Designing a minibinder for a Rieske domain-containing protein

The target is a Rieske domain-containing protein from Pseudomonadota.

Target sequence: MSDWTPIGNRDQVAPEWPLAATVGTLAIGVYEVDGALHAIEDICPHAQARLSEGFIEGCEVECPLHNAVFDVTSGKHLRGEPCRDVKTFAVRVVDGRVEVQAPG

Starting binder: QTQQEQRQHQVRKRRKMFFKLFGITGLSDENTIILYEVYAEAKRSFSKEQVKEILQEAARLLQ

Backbone model:
């Protein structure tokens, strides 16, 4: 079974304020949408940019370097600059801490 | 023109973000660009509350 890695406290994530972390070599961003947390890759597939530093509206994040838009709940590329979808990761809150499950 | 349209789109989005997250208004396009650079750097090092204070002071000084 894959291990859960604590990456921060629950109060570090809010609507339109993601929590960014590195787990091993993976950059991951954690987003709050409608009270639920979602974790996706933080490196935009198109360029060396962090999605968590981009523009967030509802469940959508736009890359700060391009207009590529992703759904943070599913990792799907929605519109703008063509690129692959981003990976998603399991995320949970245990005793006020945010934990992600990334491959190992 | 496409690059110019993308730049204008990003500036509008950044201004909307600053209003929504920090209550900052009245930014010119040029000041929005400057303030975004401050935001991106501050976010890497500081809490949301500290970033808000930094940005509100920077916006005041720019205007």
């Amino acid at each position: 079974m894959s291990d859960w890695t604590p990456i921060g406290n629950r109060d570090q994530v809010a609507p339109e304020w993601p929590l960014a972390a590195t787990v091993g070599t993976l950059a991951i961003g954690v987003y709050e949408v409608d009270g639920a947390l979602h974790a996706i890759e933080d490196i935009c597939p198109h360029a060396q940019a962090r999605l968590s530093e981009g523009f967030i509206e509802g469940c959508e994040v736009e890359c700060p370097l391009h207009n590529a838009v992703f759904d943070v709940t599913s990792g799907k590329h929605l519109r703008g600059e063509p690129c692959r979808d981003v990976k998603t990761f399991a995320v949970r809150v245990v005793d006020g801490r945010v934990e992600v499950q990334a491959p190992g | 023109q496409t690059q110019q349209e993308q730049r204008q789109h990003q500036v509008r989005k950044r201004r909307k973000m600053f209003f929504k997250l920090f209550g900052i208004t009245g930014l010119s396009d040029e000041n929005t660009i400057i303030l975004y650079e401050v935001y991106a750097e501050a976010k890497r090092s500081f809490s949301k509350e500290q970033v808000k204070e930094i940005l509100q002071e920077a916006a005041r000084l720019l205007q």

Every structure and outcome here is a model's prediction, and none has been checked by experiment.

Round 1. Does S47N make the binder hold the target better? The binder's Ser47 sits in a loop, with no lasting target contact. Result: No, predicted binding stays about the same. The variant has no reliable placement on the target, so its contacts cannot explain the tie. The starting design remains the current lead.

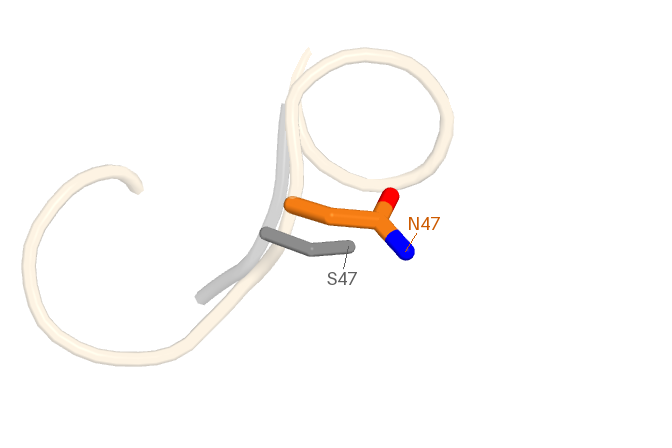
S47N, with no target residue near enough to draw; close-ups show old side chains in gray, new ones in orange and target residues in blue. Only one of the repeated predictions is pictured each time, with dashes for its possible hydrogen bonds; the text follows the consensus of the predictions, so the two can differ.

Round 2. True or false: combining H9I, R14F and K20Q would outperform the current lead. In binder helix 1, His9 hydrogen-bonds to target Glu62, Arg14 rests against target Phe55, and Lys20 forms a salt bridge with target Glu16. Result: False, the two are predicted to tie. Phe14 still meets Phe55, but Ile9 and Gln20 lose their partners. Contacts shift elsewhere, including a new hydrogen bond from binder Gln10 to the backbone of target Leu65, so gains may offset losses. The changes are dropped.

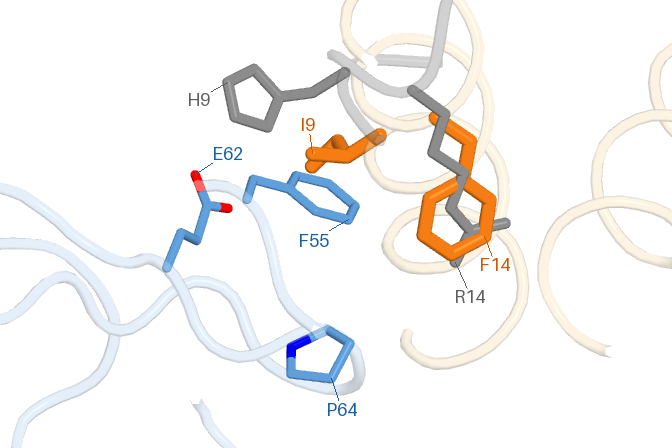
R14F and H9I near target Phe55, Glu62 and Pro64.

Round 3. How does R44E affect binding? Arg44, in binder helix 2, forms a salt bridge with target Glu53. Result: Negative, the model predicts. The variant's position on the target is uncertain, but placing an acid opposite another acid probably turns attraction into repulsion. Arg44 stays.

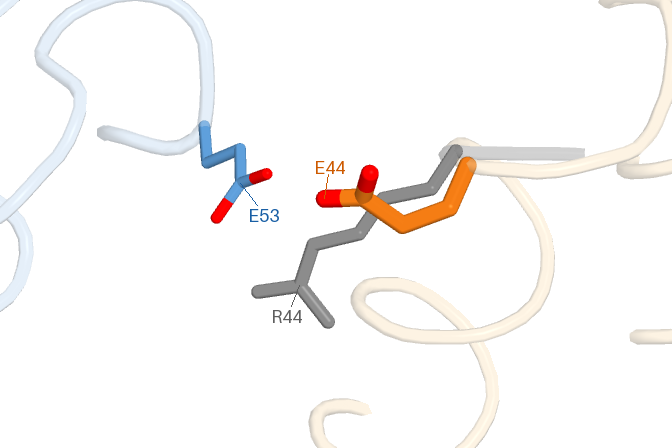
R44E overlaid on the earlier pose, beside target Glu53.

Round 4. Does K43P improve binding? Lys43, in binder helix 2, lies against target Trp17 and hydrogen-bonds to the backbone of target Ser52. Result: No, it is predicted to bind worse, and no dependable pose emerges. Proline lacks lysine's reach and has no backbone NH to sustain a helix, either of which could matter. The current lead stands.

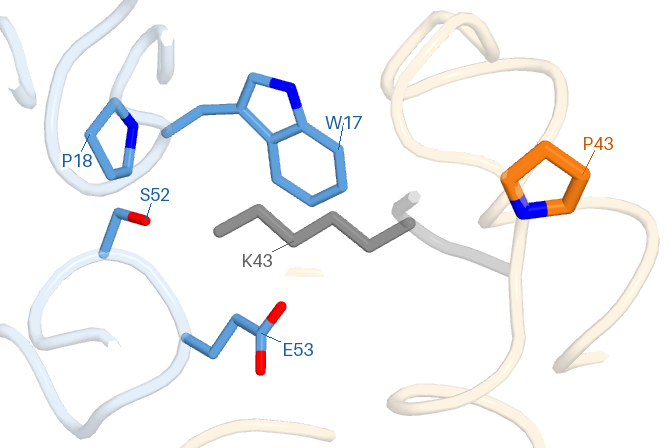
K43P overlaid on the earlier pose, with target Trp17, Pro18, Ser52 and Glu53.

Round 5. True or false: K16A, L21V and R44L together would beat the current lead. In binder helix 1, Lys16 pairs with target Glu57 and Leu21 touches target Trp17; in helix 2, Arg44 pairs with Glu53. Result: False, the variant is expected to underperform. The model cannot place it with confidence. Removing charge partners and shortening a hydrophobic side chain could each hurt, and their effects cannot be separated. None is kept.

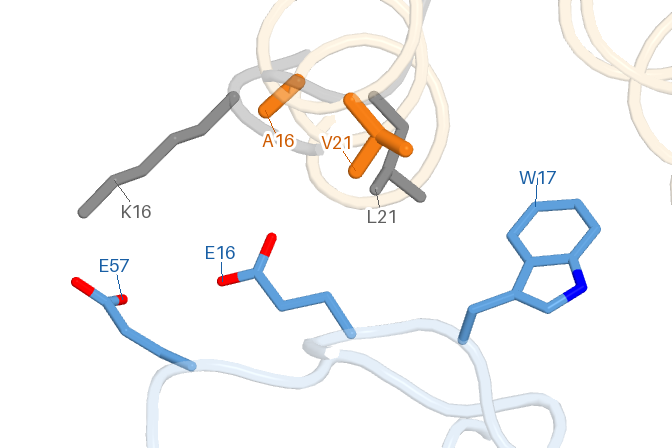
L21V and K16A with target Glu16, Trp17 and Glu57.

Round 6. What is the joint effect of R14F, F22L and Y39E? In binder helix 1, Arg14 meets target Phe55 and Phe22 meets target Trp17, which Tyr39 of helix 2 also touches. Result: Negative for predicted binding, with no trustworthy pose. Stripping aromatic rings from around Trp17 is a plausible cause, though no single change can be blamed. All are discarded.

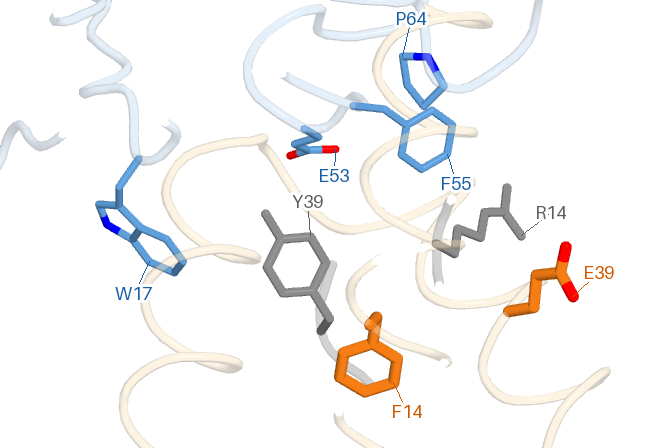
R14F and Y39E overlaid on the earlier pose, with target Trp17, Glu53, Phe55 and Pro64.

Round 7. Do I24V, K43R and L55M strengthen binding? The binder's Ile24, in a loop, and Leu55, in helix 3, make no steady target contact, while Lys43 touches target Trp17 and the Ser52 backbone. Result: Yes, predicted binding goes up. Arg43 stays against Trp17 and now hydrogen-bonds to the backbone of target Pro18, while binder Gln10 gains a bond to the backbone of target His66. Val24 and Met55 remain off the interface. Arginine's flat, charged tip suits both an aromatic ring and a backbone carbonyl, but its contribution is not isolated. All three changes enter the current lead.

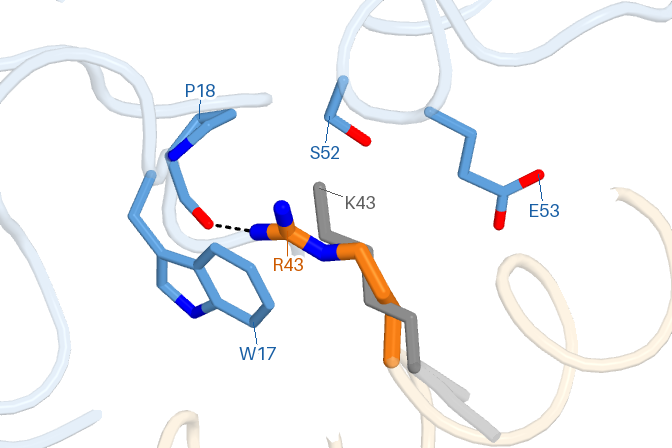
K43R with target Trp17, Pro18, Ser52 and Erratum-free Glu53.

Round 8. True or false: S47N would improve on this new lead. The binder's loop residue Ser47 still has no regular partner on the target. Result: False, the prediction is a tie. Asn47 finds no partner either, and Gln10 loses its bond to His66. This position appears to tolerate the swap because it lies outside the interface. Ser47 stays.

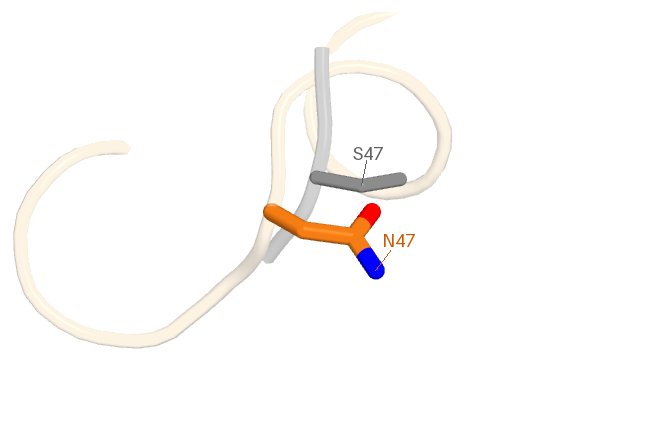
S47N, with no target residue within drawing range.

Round 9. What does Y39D do to binding? In the current lead, Tyr39 of binder helix 2 nestles against target Trp17 and Glu53. Result: Negative, and strongly so in the model. No convincing pose is found. Aspartate probably gives up the ring's packing while bringing negative charge near Glu53, as glutamate may have done in round 6. Tyr39 is retained.

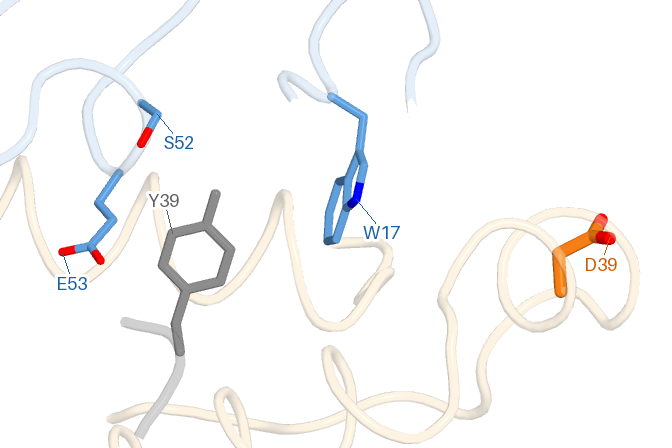
Y39D overlaid on the earlier pose, with target Trp17, Ser52 and Glu53.

Round 10. Does R44A help binding? The binder's Arg44 pairs with target Glu53 but also sits near the like charge of target Arg50. Result: No, computed binding is weaker. Ala44 makes no steady target contact, and binder Arg14 and Tyr36 lose touch with target Pro64. The salt bridge seems to outweigh any repulsion, consistent with rounds 3 and 5. Arg44 stays.

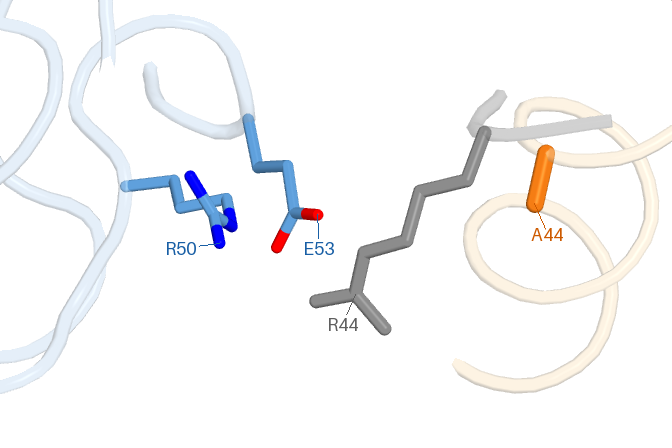
R44A beside target Arg50 and Glu53.

Round 11. True or false: R14S would outperform the current lead. Arg14, in binder helix 1, now hydrogen-bonds to the backbone of target Pro64. Result: True, it is predicted to do so by a wide margin. Ser14 only grazes target Phe55. Binder Gln10 moves its hydrogen bond from His66 to the Pro64 backbone, and binder Tyr36 settles against Phe55. A small side chain may give its neighbors room to fit better; bulky phenylalanine brought no gain in the combinations tried earlier. R14S is carried forward.

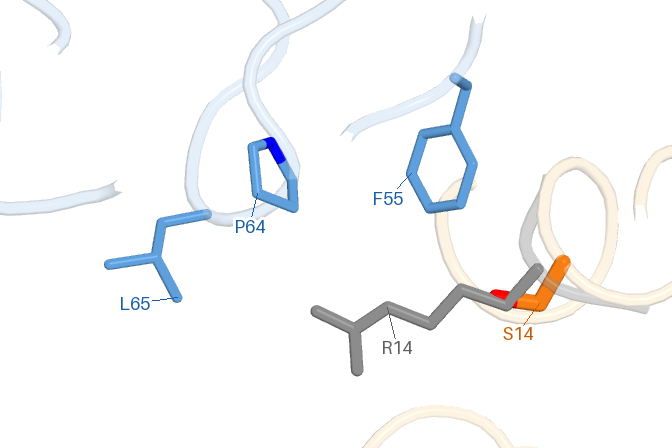
R14S with target Phe55, Pro64 and Leu65.

Round 12. What effect do K13S, K20Q and F22Y have together? In binder helix 1, Lys13 lies on target Phe55 and pairs with Glu62, Lys20 pairs with target Glu16, and Phe22 touches target Trp17. Result: Sharply negative, by prediction, and the pose is uncertain. Lost charge pairing may contribute. K20Q also appeared in the tie of round 2, which casts suspicion on the other changes without settling the matter. The current lead holds.

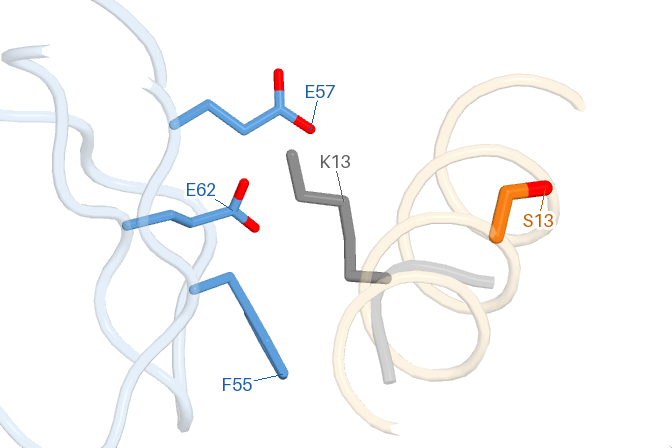
K13S overlaid on the earlier pose, with target Phe55, Glu57 and Glu62.

Round 13. Does M17I tighten binding? Met17, in binder helix 1, presses against target Phe55. Result: No, it is predicted to bind much worse. Ile17 still touches Phe55, so the contacts alone do not explain the drop. A stiff, branched side chain may fit the ring less well than flexible methionine. Met17 stays.

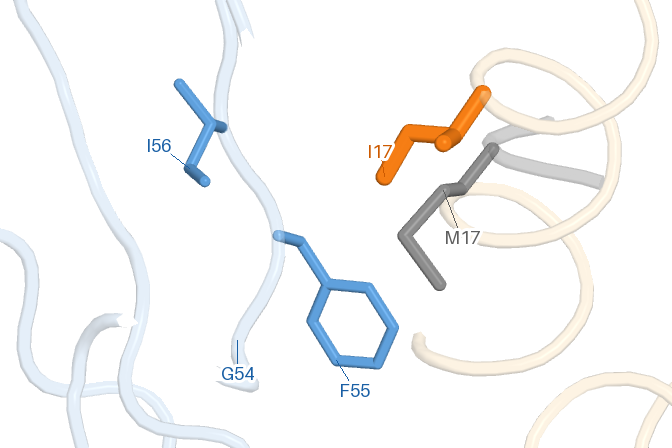
M17I with target Gly54, Phe55 and Ile56.

Round 14. True or false: the K48W variant would bind better than the current lead. Lys48, in binder helix 3, lies along target Trp17. Result: False, it is expected to fall far short. Trp48 keeps that contact and binder Arg43 gains one with target Glu53, but binder Phe22 leaves Trp17 and Tyr39 leaves Glu53. The large ring probably crowds an already occupied patch. Lys48 is retained.

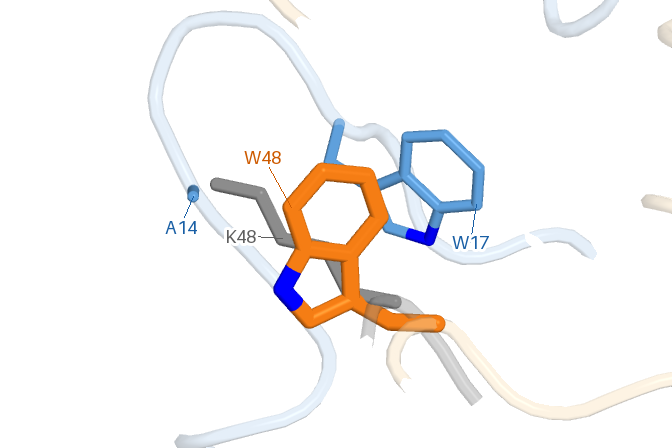
K48W with target Ala14 and Trp17.

Round 15. What is the effect of combining K16M, M17F and L21S? Along binder helix 1, Lys16 pairs with target Glu57, Met17 touches target Phe55, and Leu21 touches target Trp17. Result: Strongly negative in the prediction, with no reliable placement. The variant removes a charge, adds a rigid ring and makes a hydrophobic position polar, and any of these could be responsible. None is adopted.

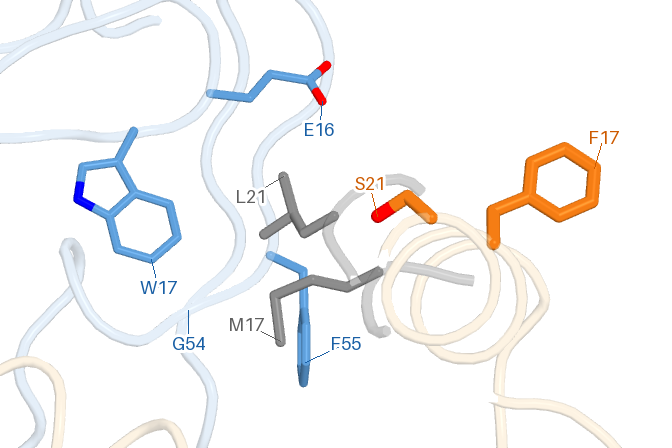
M17F and L21S overlaid on the earlier pose, with target Glu16, Trp17, Gly54 and Phe55.

Round 16. Does Q10F make the binder hold the target better? Gln10, in binder helix 1, hydrogen-bonds to the backbone of target Pro64. Result: Yes, modelled binding rises. Phe10 trades that bond for packing against target Phe55 and Pro64. These nonpolar rings likely suit an aromatic partner better than an amide. Q10F joins the current lead.

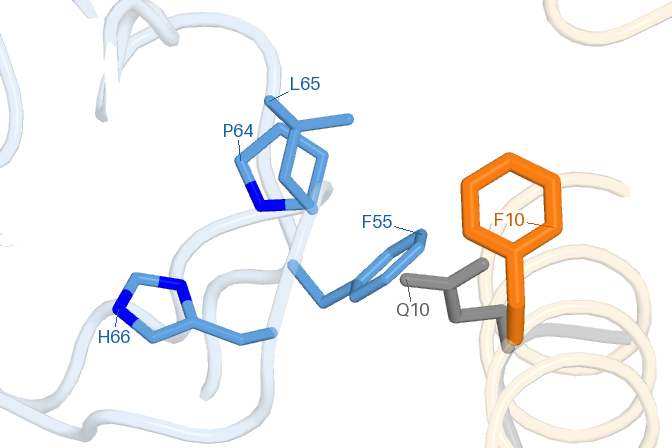
Q10F with target Phe55, Pro64, Leu65 and His66.

The best design overall carries Q10F, R14S, I24V, K43R and L55M. It is predicted to bind far better than the starting design, with a confidently modelled interface.

Final binder: QTQQEQRQHFVRKSRKMFFKLFGVTGLSDENTIILYEVYAEARRSFSKEQVKEIMQEAARLLQ

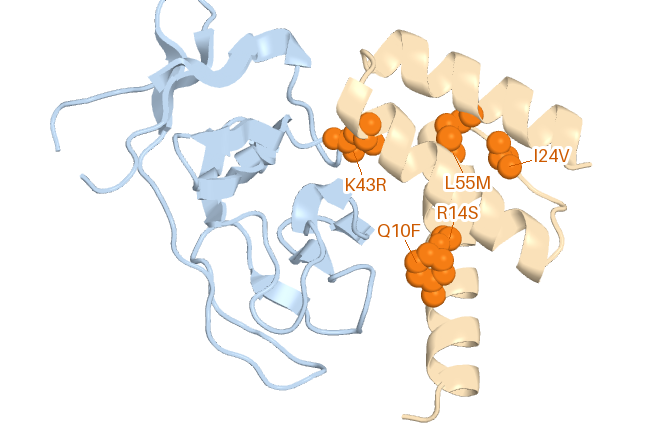
The final complex, with the target in pale blue, the binder in pale orange and side chains that differ from the start as orange spheres.

So what does this target want? The predictions favor close packing around its Phe55 and Trp17. Around Phe55 and Pro64, they favor an aromatic ring at binder position 10, a small residue at 14 and flexible methionine at 17, with Tyr36 alongside. Around Trp17, the best design keeps hydrophobic Leu21, Phe22 and Val51, plus long, positively charged Arg43 and Lys48.

The predictions also favor matching the target's acids. Binder Arg44 pairs with Glu53, against which Tyr39 packs; Lys13 and His9 meet Glu62, Lys16 meets Glu57, and Lys20 meets Glu16. Of these charge pairings, only Arg44's was probed alone. The model argues against acids at binder positions 39 and 44, proline at 43, isoleucine at 17 and tryptophan at 48.